Side-chain changes in a minibinder against a Streptomyces protein

The target was an Immunity protein 35 domain-containing protein from Streptomyces: MLDFEEVARRARAFLDEEWSHEGMKVVLVEQQHARVGREIFFECQSDAYLRSGDPSDMAVGIGYVCVDAETGACRMLGAVESAILDLF

The starting binder was a helical protein of 91 residues: SMRILNFLRRFIALKNYSLELAENRLAADPDSPEVQKKYKEGKKNLYNGVKSVVDEVVGYVGKEEFEELLEKIEDKESKIYQLFKKLLAQH

The two are predicted to dock like this:
Amino acid sequence: MLDFEEVARRARAFLDEEWSHEGMKVVLVEQQHARVGREIFFECQSDAYLRSGDPSDMAVGIGYVCVDAETGACRMLGAVESAILDLF
Amino acid sequence: SMRILNFLRRFIALKNYSLELAENRLAADPDSPEVQKKYKEGKKNLYNGVKSVVDEVVGYVGKEEFEELLEKIEDKESKIYQLFKKLLAQH
């Protein structure tokens, strides 16, 4: 079982790669996380929005990042899937 | 479901506000290349995000149930609501 710091590191690396060729940098909202079984979920958002508070900088249509704490496998949820899960 | 409806209400309200801000900023400084670029990029991001949400909701409930959910939303004249209606009709 990976510890939380390693889980967070993998989630950050996953987002960097997922958005590496986009005009928008998406990051974890670090204080918004939840464990469900062996998986850890994080809220995500545009880095620009987190700094500016400007709604026009928000990433649109994105959901949570999920990390399997046993395997380290990462995936991105859709916005609707995340709303149905409603972790936060 | 109620969770999807609540999500749609919040999403539509927030994105209408975001679009209004973007349009106001462009109107205030229409000749700025930086403002023009941010407006164009913001609209593209918004369109892609709404399309993604439409596809996802159709996957959960189907087109007909999604139409019923949209009928429960009161702000039917807003630009983002109309974009949802347009993209759903095209689906």
């Amino acid at each position: 079982m990976l510890d939380f710091e390693e889980v967070a590191r993998r989630a950050r690396a996953f987002l960097d790669e997922e958005w590496s060729h986009e005009g928008m940098k998406v990051v974890l909202v670090e204080q918004q996380h939840a464990r469900v079984g062996r998986e850890i979920f994080f809220e995500c958002q545009s880095d620009a929005y987190l700094r500016s508070g400007d709604p026009s900088d928000m990433a649109v249509g994105i959901g949570y990042v999920c990390v399997d704490a046993e395997t380290g496998a990462c995936r991105m949820l859709g916005a609707v899937e995340s709303a149905i899960l409603d972790l936060f | 479901s109620m969770r999807i409806l609540n999500f749609l209400r919040r999403f539509i309200a927030l994105k209408n506000y975001s679009l209004e801000l973007a349009e106001n900023r462009l109107a205030a400084d229409p000749d700025s290349p930086e403002v023009q670029k941010k407006y164009k990029e913001g609209k593209k991001n918004l369109y892609n995000g709404v399309k993604s949400v439409v596809d996802e909701v159709v996957g959960y409930v189907g087109k007909e149930e999604f139409e019923e959910l949209l009928e429960k939303i009161e702000d039917k004249e807003s630009k983002i609501y109309q974009l949802f209606k347009k993209l759903l009709a095209q689906h």

The target site included a polar stretch (D54, P55, S56, D57), loop residues (M24, M58, V60, G61) and a largely nonpolar patch from G78 to I84. The binder faced it with helices 1 and 2. All verdicts on binding here were computed from predicted structures, and nothing was measured. Below, residues belong to the binder unless marked as the target's.

Round 1. F11R and Y17D replaced helix 1 rings that rested on target V60 and P55, respectively. Predicted affinity decreased sharply from the start. The binder could not be placed reliably, perhaps because charged groups suited these nonpolar contacts poorly.

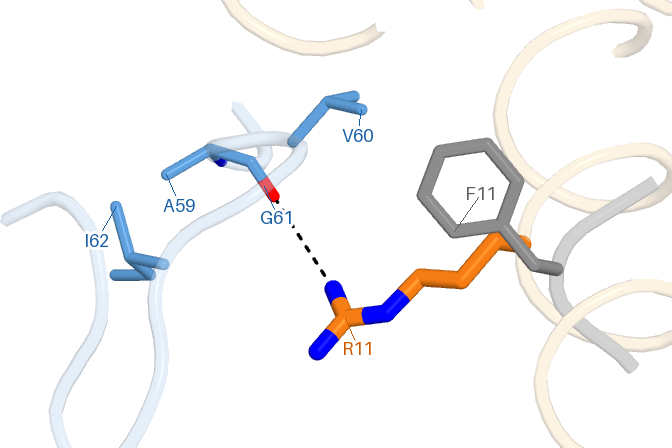
F11R near target V60 and G61, with the old side chain gray, the new one orange and target residues blue. Throughout, dashed lines are the polar contacts of just the one model drawn; the text goes by what most predictions agree on, which may be fewer bonds.

Round 2. K15L changed a helix 1 lysine that lay against target V60. It came out far ahead in the prediction and became the best design so far. Leucine kept that contact, although S18 lost its hydrogen bond to the backbone of target P55. Leucine probably covered the valine without the cost of partly burying a charge.

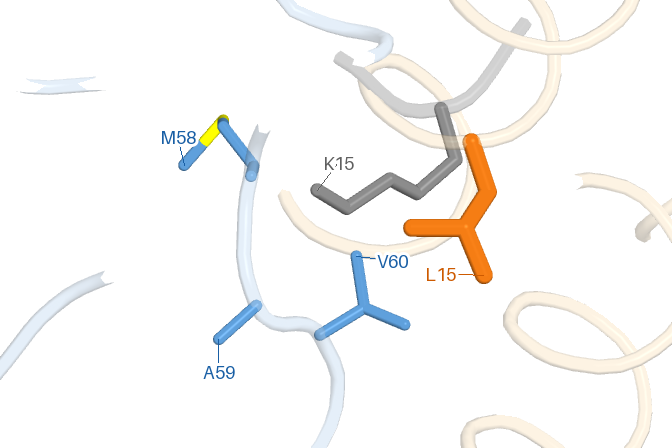
K15L beside target M58, A59 and V60.

Round 3. V53M lengthened a helix 2 residue that grazed target G61 and V80. The change was predicted to be very harmful. Methionine only brushed these residues and target A79, while F7 lost contact with target V80, suggesting that the longer chain disturbed nearby packing.

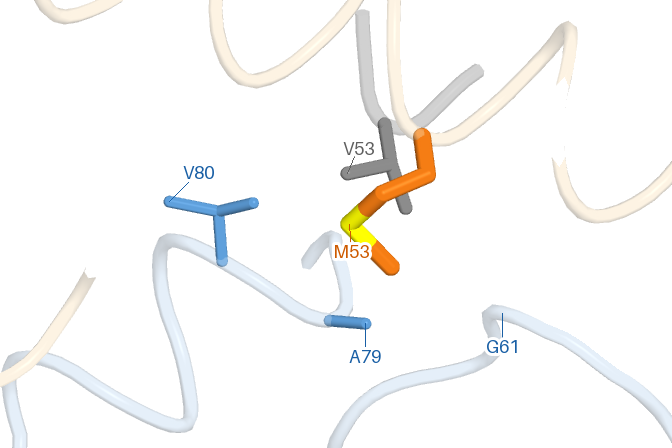
V53M with target G61, A79 and V80.

Round 4. I4V, L14V, N45F and E56Y came together. I4 had touched target V80 and I84, L14 had touched target M58, and N45 had hydrogen-bonded to that methionine's backbone. E56 had bonded to the backbone of target A79, V80 and E81. The variant fell far behind in the prediction. No dependable arrangement emerged, so the loss of the E56 carboxylate was only one possible cause.

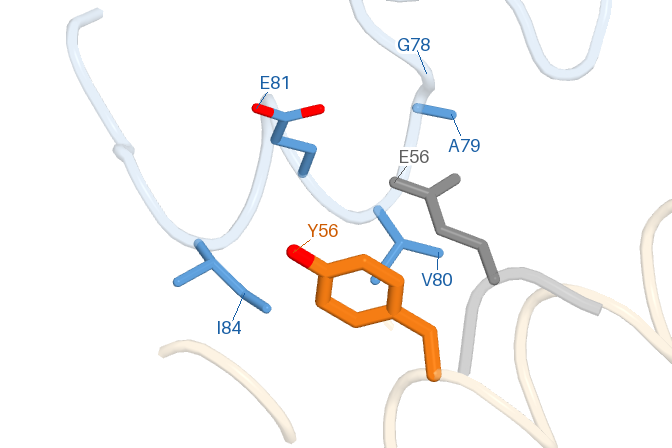
E56Y near target G78 to E81 and I84.

Round 5. R3K changed an arginine that lay on target I84 and bonded to its backbone, while G42V added a side chain at a helix 2 position with no lasting contact. Predicted affinity increased, and both changes were carried forward. Lysine preserved the arginine's contacts, and V42 reached target S56. That added packing was a plausible source of the gain, though it was not tested alone.

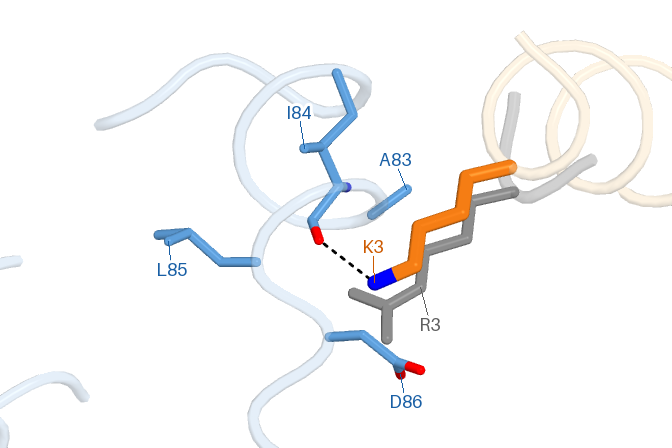
R3K beside target A83 to D86.

Round 6. R25K, N45Y, V53T and E56D were combined. R25 had formed a salt bridge with target D54 and a hydrogen bond with target S56, V53 had skimmed the surface, and N45 and E56 had made their backbone bonds. The set was predicted to be strongly harmful. K25 retained both interactions, T53 stayed marginal, and Y45 traded its bond for contact with target M24. D56 touched only target V80, probably because aspartate was too short to make the backbone bonds.

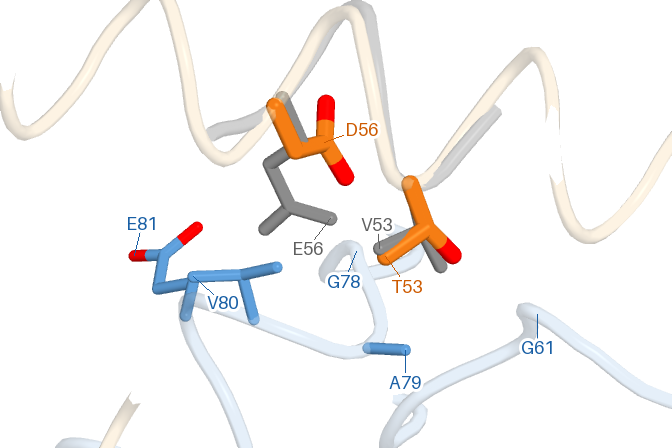
E56D and V53T with target G61 and G78 to E81.

Round 7. K3R and V57I altered residues touching target I84 and V80, respectively. The pair was predicted to be harmless but offered no gain and was not kept. R3 held only the backbone bond, I57 still met target V80, and I4 lost its contacts with target V80 and I84. This edge of the interface seemed tolerant of conservative changes.

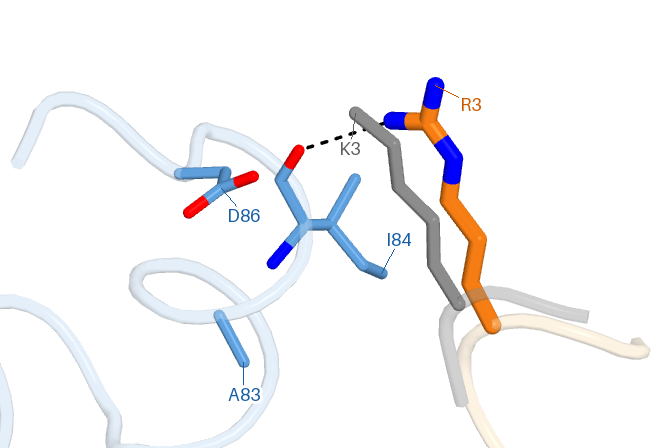
K3R near target A83, I84 and D86.

Round 8. I4L changed a residue resting on target V80 and I84, and F11Y added a hydroxyl to the ring over target V60 and G61. Predicted affinity decreased. L4 only grazed target V80, while Y11 stayed on target V60 and bonded to the backbone of target G61. S18 regained its backbone bond and N45 lost its own. The tyrosine's bond may not have repaid the cost of removing water from its hydroxyl.

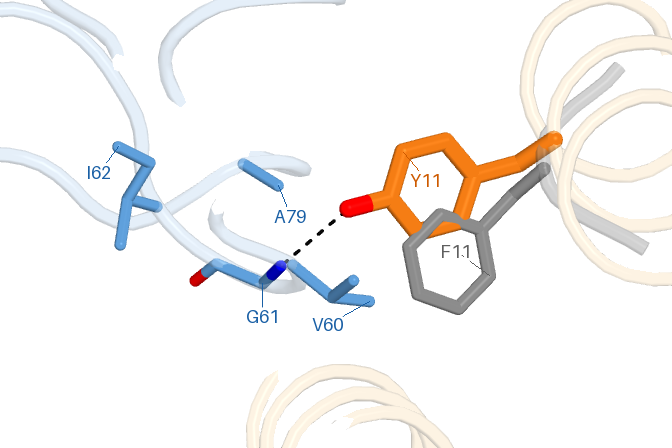
F11Y beside target V60, G61, I62 and A79.

Round 9. R25S shortened the partner of target D54 and S56, and S52T altered a residue in faint contact with target G61. Predicted affinity was essentially unchanged, and neither change was retained. T52 remained marginal and S25 lost both interactions, suggesting that the salt bridge contributed little, as is common for exposed charges.

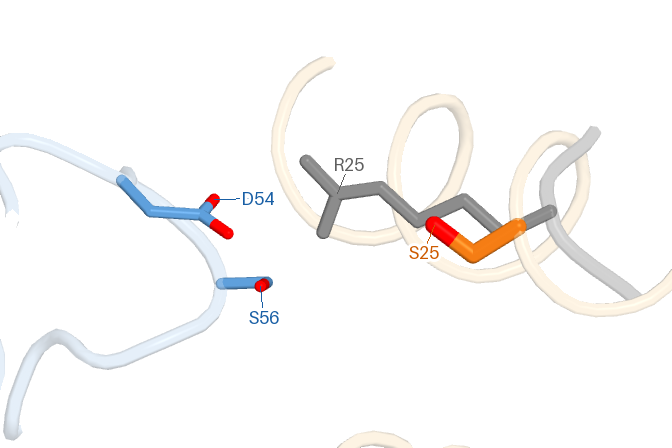
R25S with target D54 and S56.

Round 10. L15A, R25D, N45Y and G49N were made together. L15 had covered target V60, R25 had paired with target D54, N45 had bonded to target M58, and G49 had lain close to target V60 and G61. The design came out far behind in the prediction. A15 and D25 lost contact, Y45 bonded to the backbone of target V60, and N49 scarcely met the loop. The salt bridge from K38 to target D57 also disappeared. Lost nonpolar cover and crowding at position 49 could both have contributed.

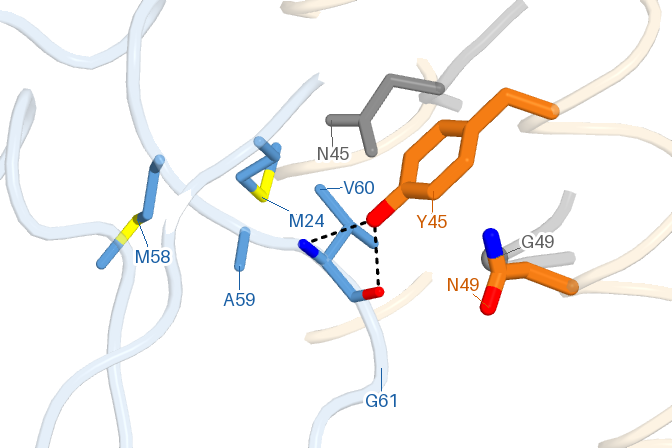
N45Y and G49N near target M24 and M58 to G61.

Round 11. G49F alone replaced the helix 2 glycine that skirted target V60 and G61. Predicted affinity decreased greatly. The ring met target M24, A59 and V60, but V42 left target S56 and N45 lost its backbone bond. Glycine probably let the helix approach the loop more closely.

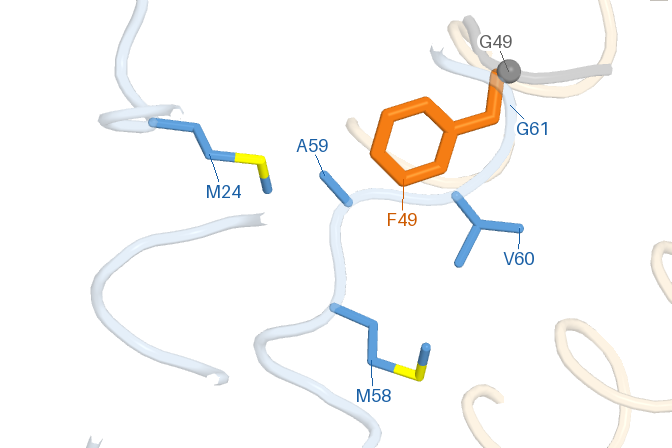
G49F beside target M24, A59 and V60.

Round 12. K3D reversed the charge beside target I84, and V53I enlarged the valine bordering target G61, A79 and V80. Together they were predicted to be harmful. I53 pressed against target G61 and V80, but D3 made no lasting contact, I4 lost its packing and N45 lost its bond. Repulsion from target D86 or crowding at position 53 may have been responsible.

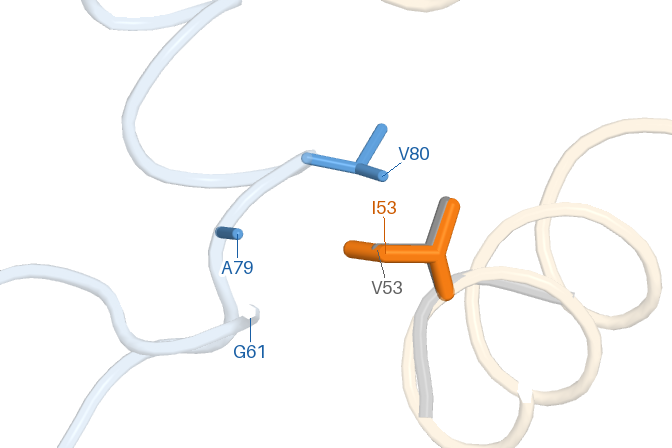
V53I with target G61, A79 and V80.

Round 13. S18I, N45F, Y60M and Q90K were combined. S18 had brushed target P55 and S56, N45 had bonded to target M58, and Y60 had covered target V80, E81 and I84. Q90, in helix 4, had no lasting contact. The set was predicted to be helpful and became the best design so far. I18 settled on target P55 and F45 on target M24, while M60 kept only target V80 and K90 stayed clear. The new nonpolar contacts may have outweighed the losses, which included the K3 backbone bond and I4 packing, but no single change could be credited.

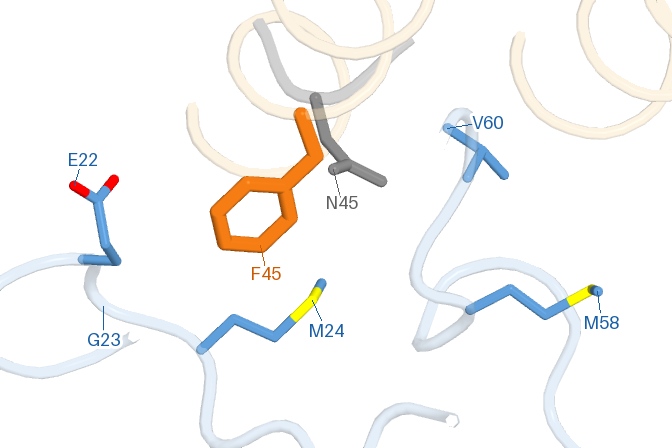
N45F near target E22, G23, M24, M58 and V60.

Round 14. I18A trimmed the residue on target P55, and E56N replaced the glutamate bonded to the backbone of target A79, V80 and E81. A large decrease in predicted affinity followed. A18 still touched the proline, while N56 missed the bond to target A79. A shorter, neutral amide probably suited the backbone NH groups at the start of that target helix less well, though the smaller alanine may also have mattered.

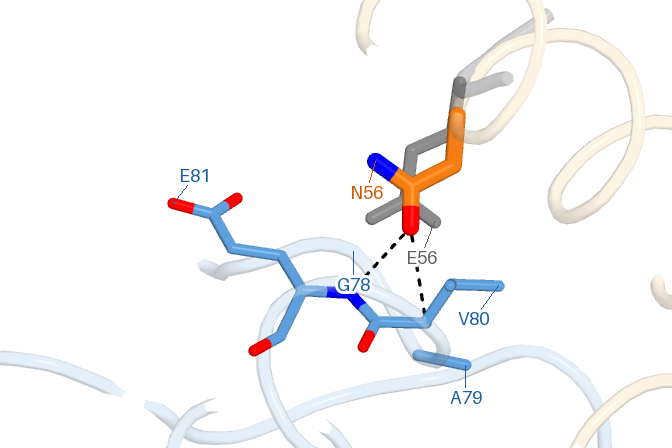
E56N beside target G78 to E81.

Round 15. R25M, P33E, K38D and M60Y came next. R25 had engaged target D54 and S56, P33 had no lasting contact, K38 had touched target S56 and paired with target D57, and M60 had met target V80. The prediction put this variant far behind. M25, E33 and D38 made no stable contacts, V42 left target S56, and S52 lost a backbone bond to target G61, although Y60 recovered its earlier packing. Repulsion between D38 and target D57 was a likely contributor.

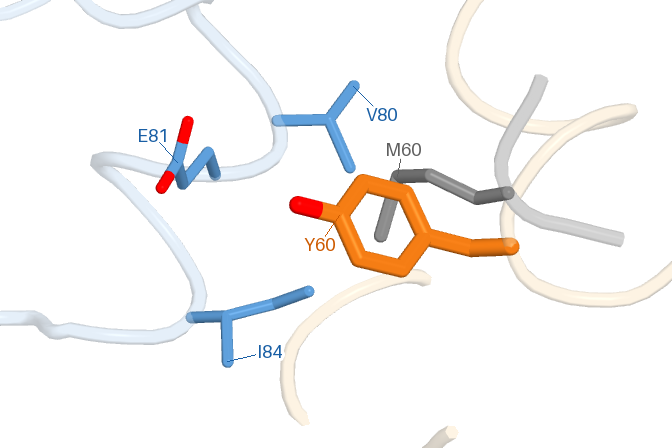
M60Y with target V80, E81 and I84.

Round 16. F11I removed the ring over target V60 and G61, and V42H replaced the valine on target S56. These changes were predicted to be very harmful. H42 kept its contact and added a bond to the serine's backbone, but K38 stopped resting on that serine and I11 hardly reached target V60. Isoleucine probably could not fill the space left by the ring.

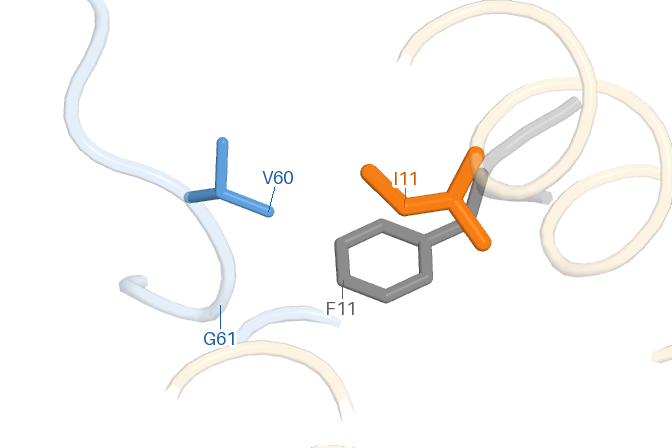
F11I near target V60 and G61.

The best design overall came from round 13. It carried R3K, K15L, S18I, G42V, N45F, Y60M and Q90K, and its predicted affinity was far above that of the start.

Its sequence was: SMKILNFLRRFIALLNYILELAENRLAADPDSPEVQKKYKEVKKFLYNGVKSVVDEVVGMVGKEEFEELLEKIEDKESKIYQLFKKLLAKH

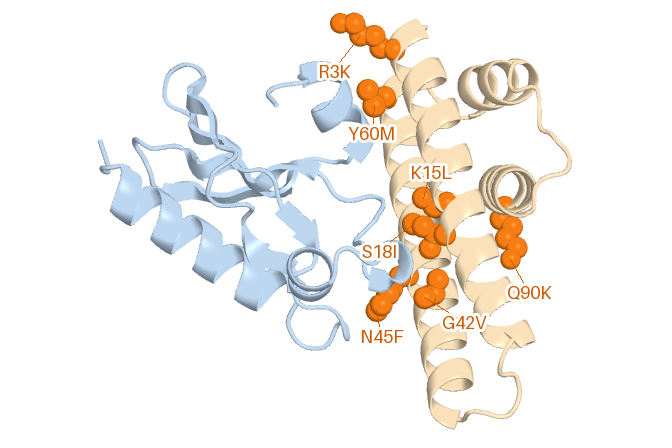
The final complex, with the target pale blue, the binder pale orange and side chains that differ from the start as orange spheres.

The predictions favored a nonpolar face on helix 1: F7 on target A79, V80 and A83, F11 and L15 on target V60, L14 on target M58, and Y17, I18 and L21 around target P55. Only leucine at position 15 was shown to help in isolation. On helix 2, they favored V42 on target S56, F45 on target M24 and M60 on target V80, with K38 opposite target D57 and E56 reaching the backbone of target A79 to E81, although this evidence came from combined changes. Position 3 accepted lysine or arginine, and the R25 salt bridge appeared dispensable.

The predictions went against added bulk at G49 and V53, which lay close to the target loop. Variants that replaced F11 or E56, or put aspartate at position 3 or 38, also fell behind, always alongside other changes. Extra contacts were not enough by themselves, and the favored designs covered the target's nonpolar residues while leaving room for its loop.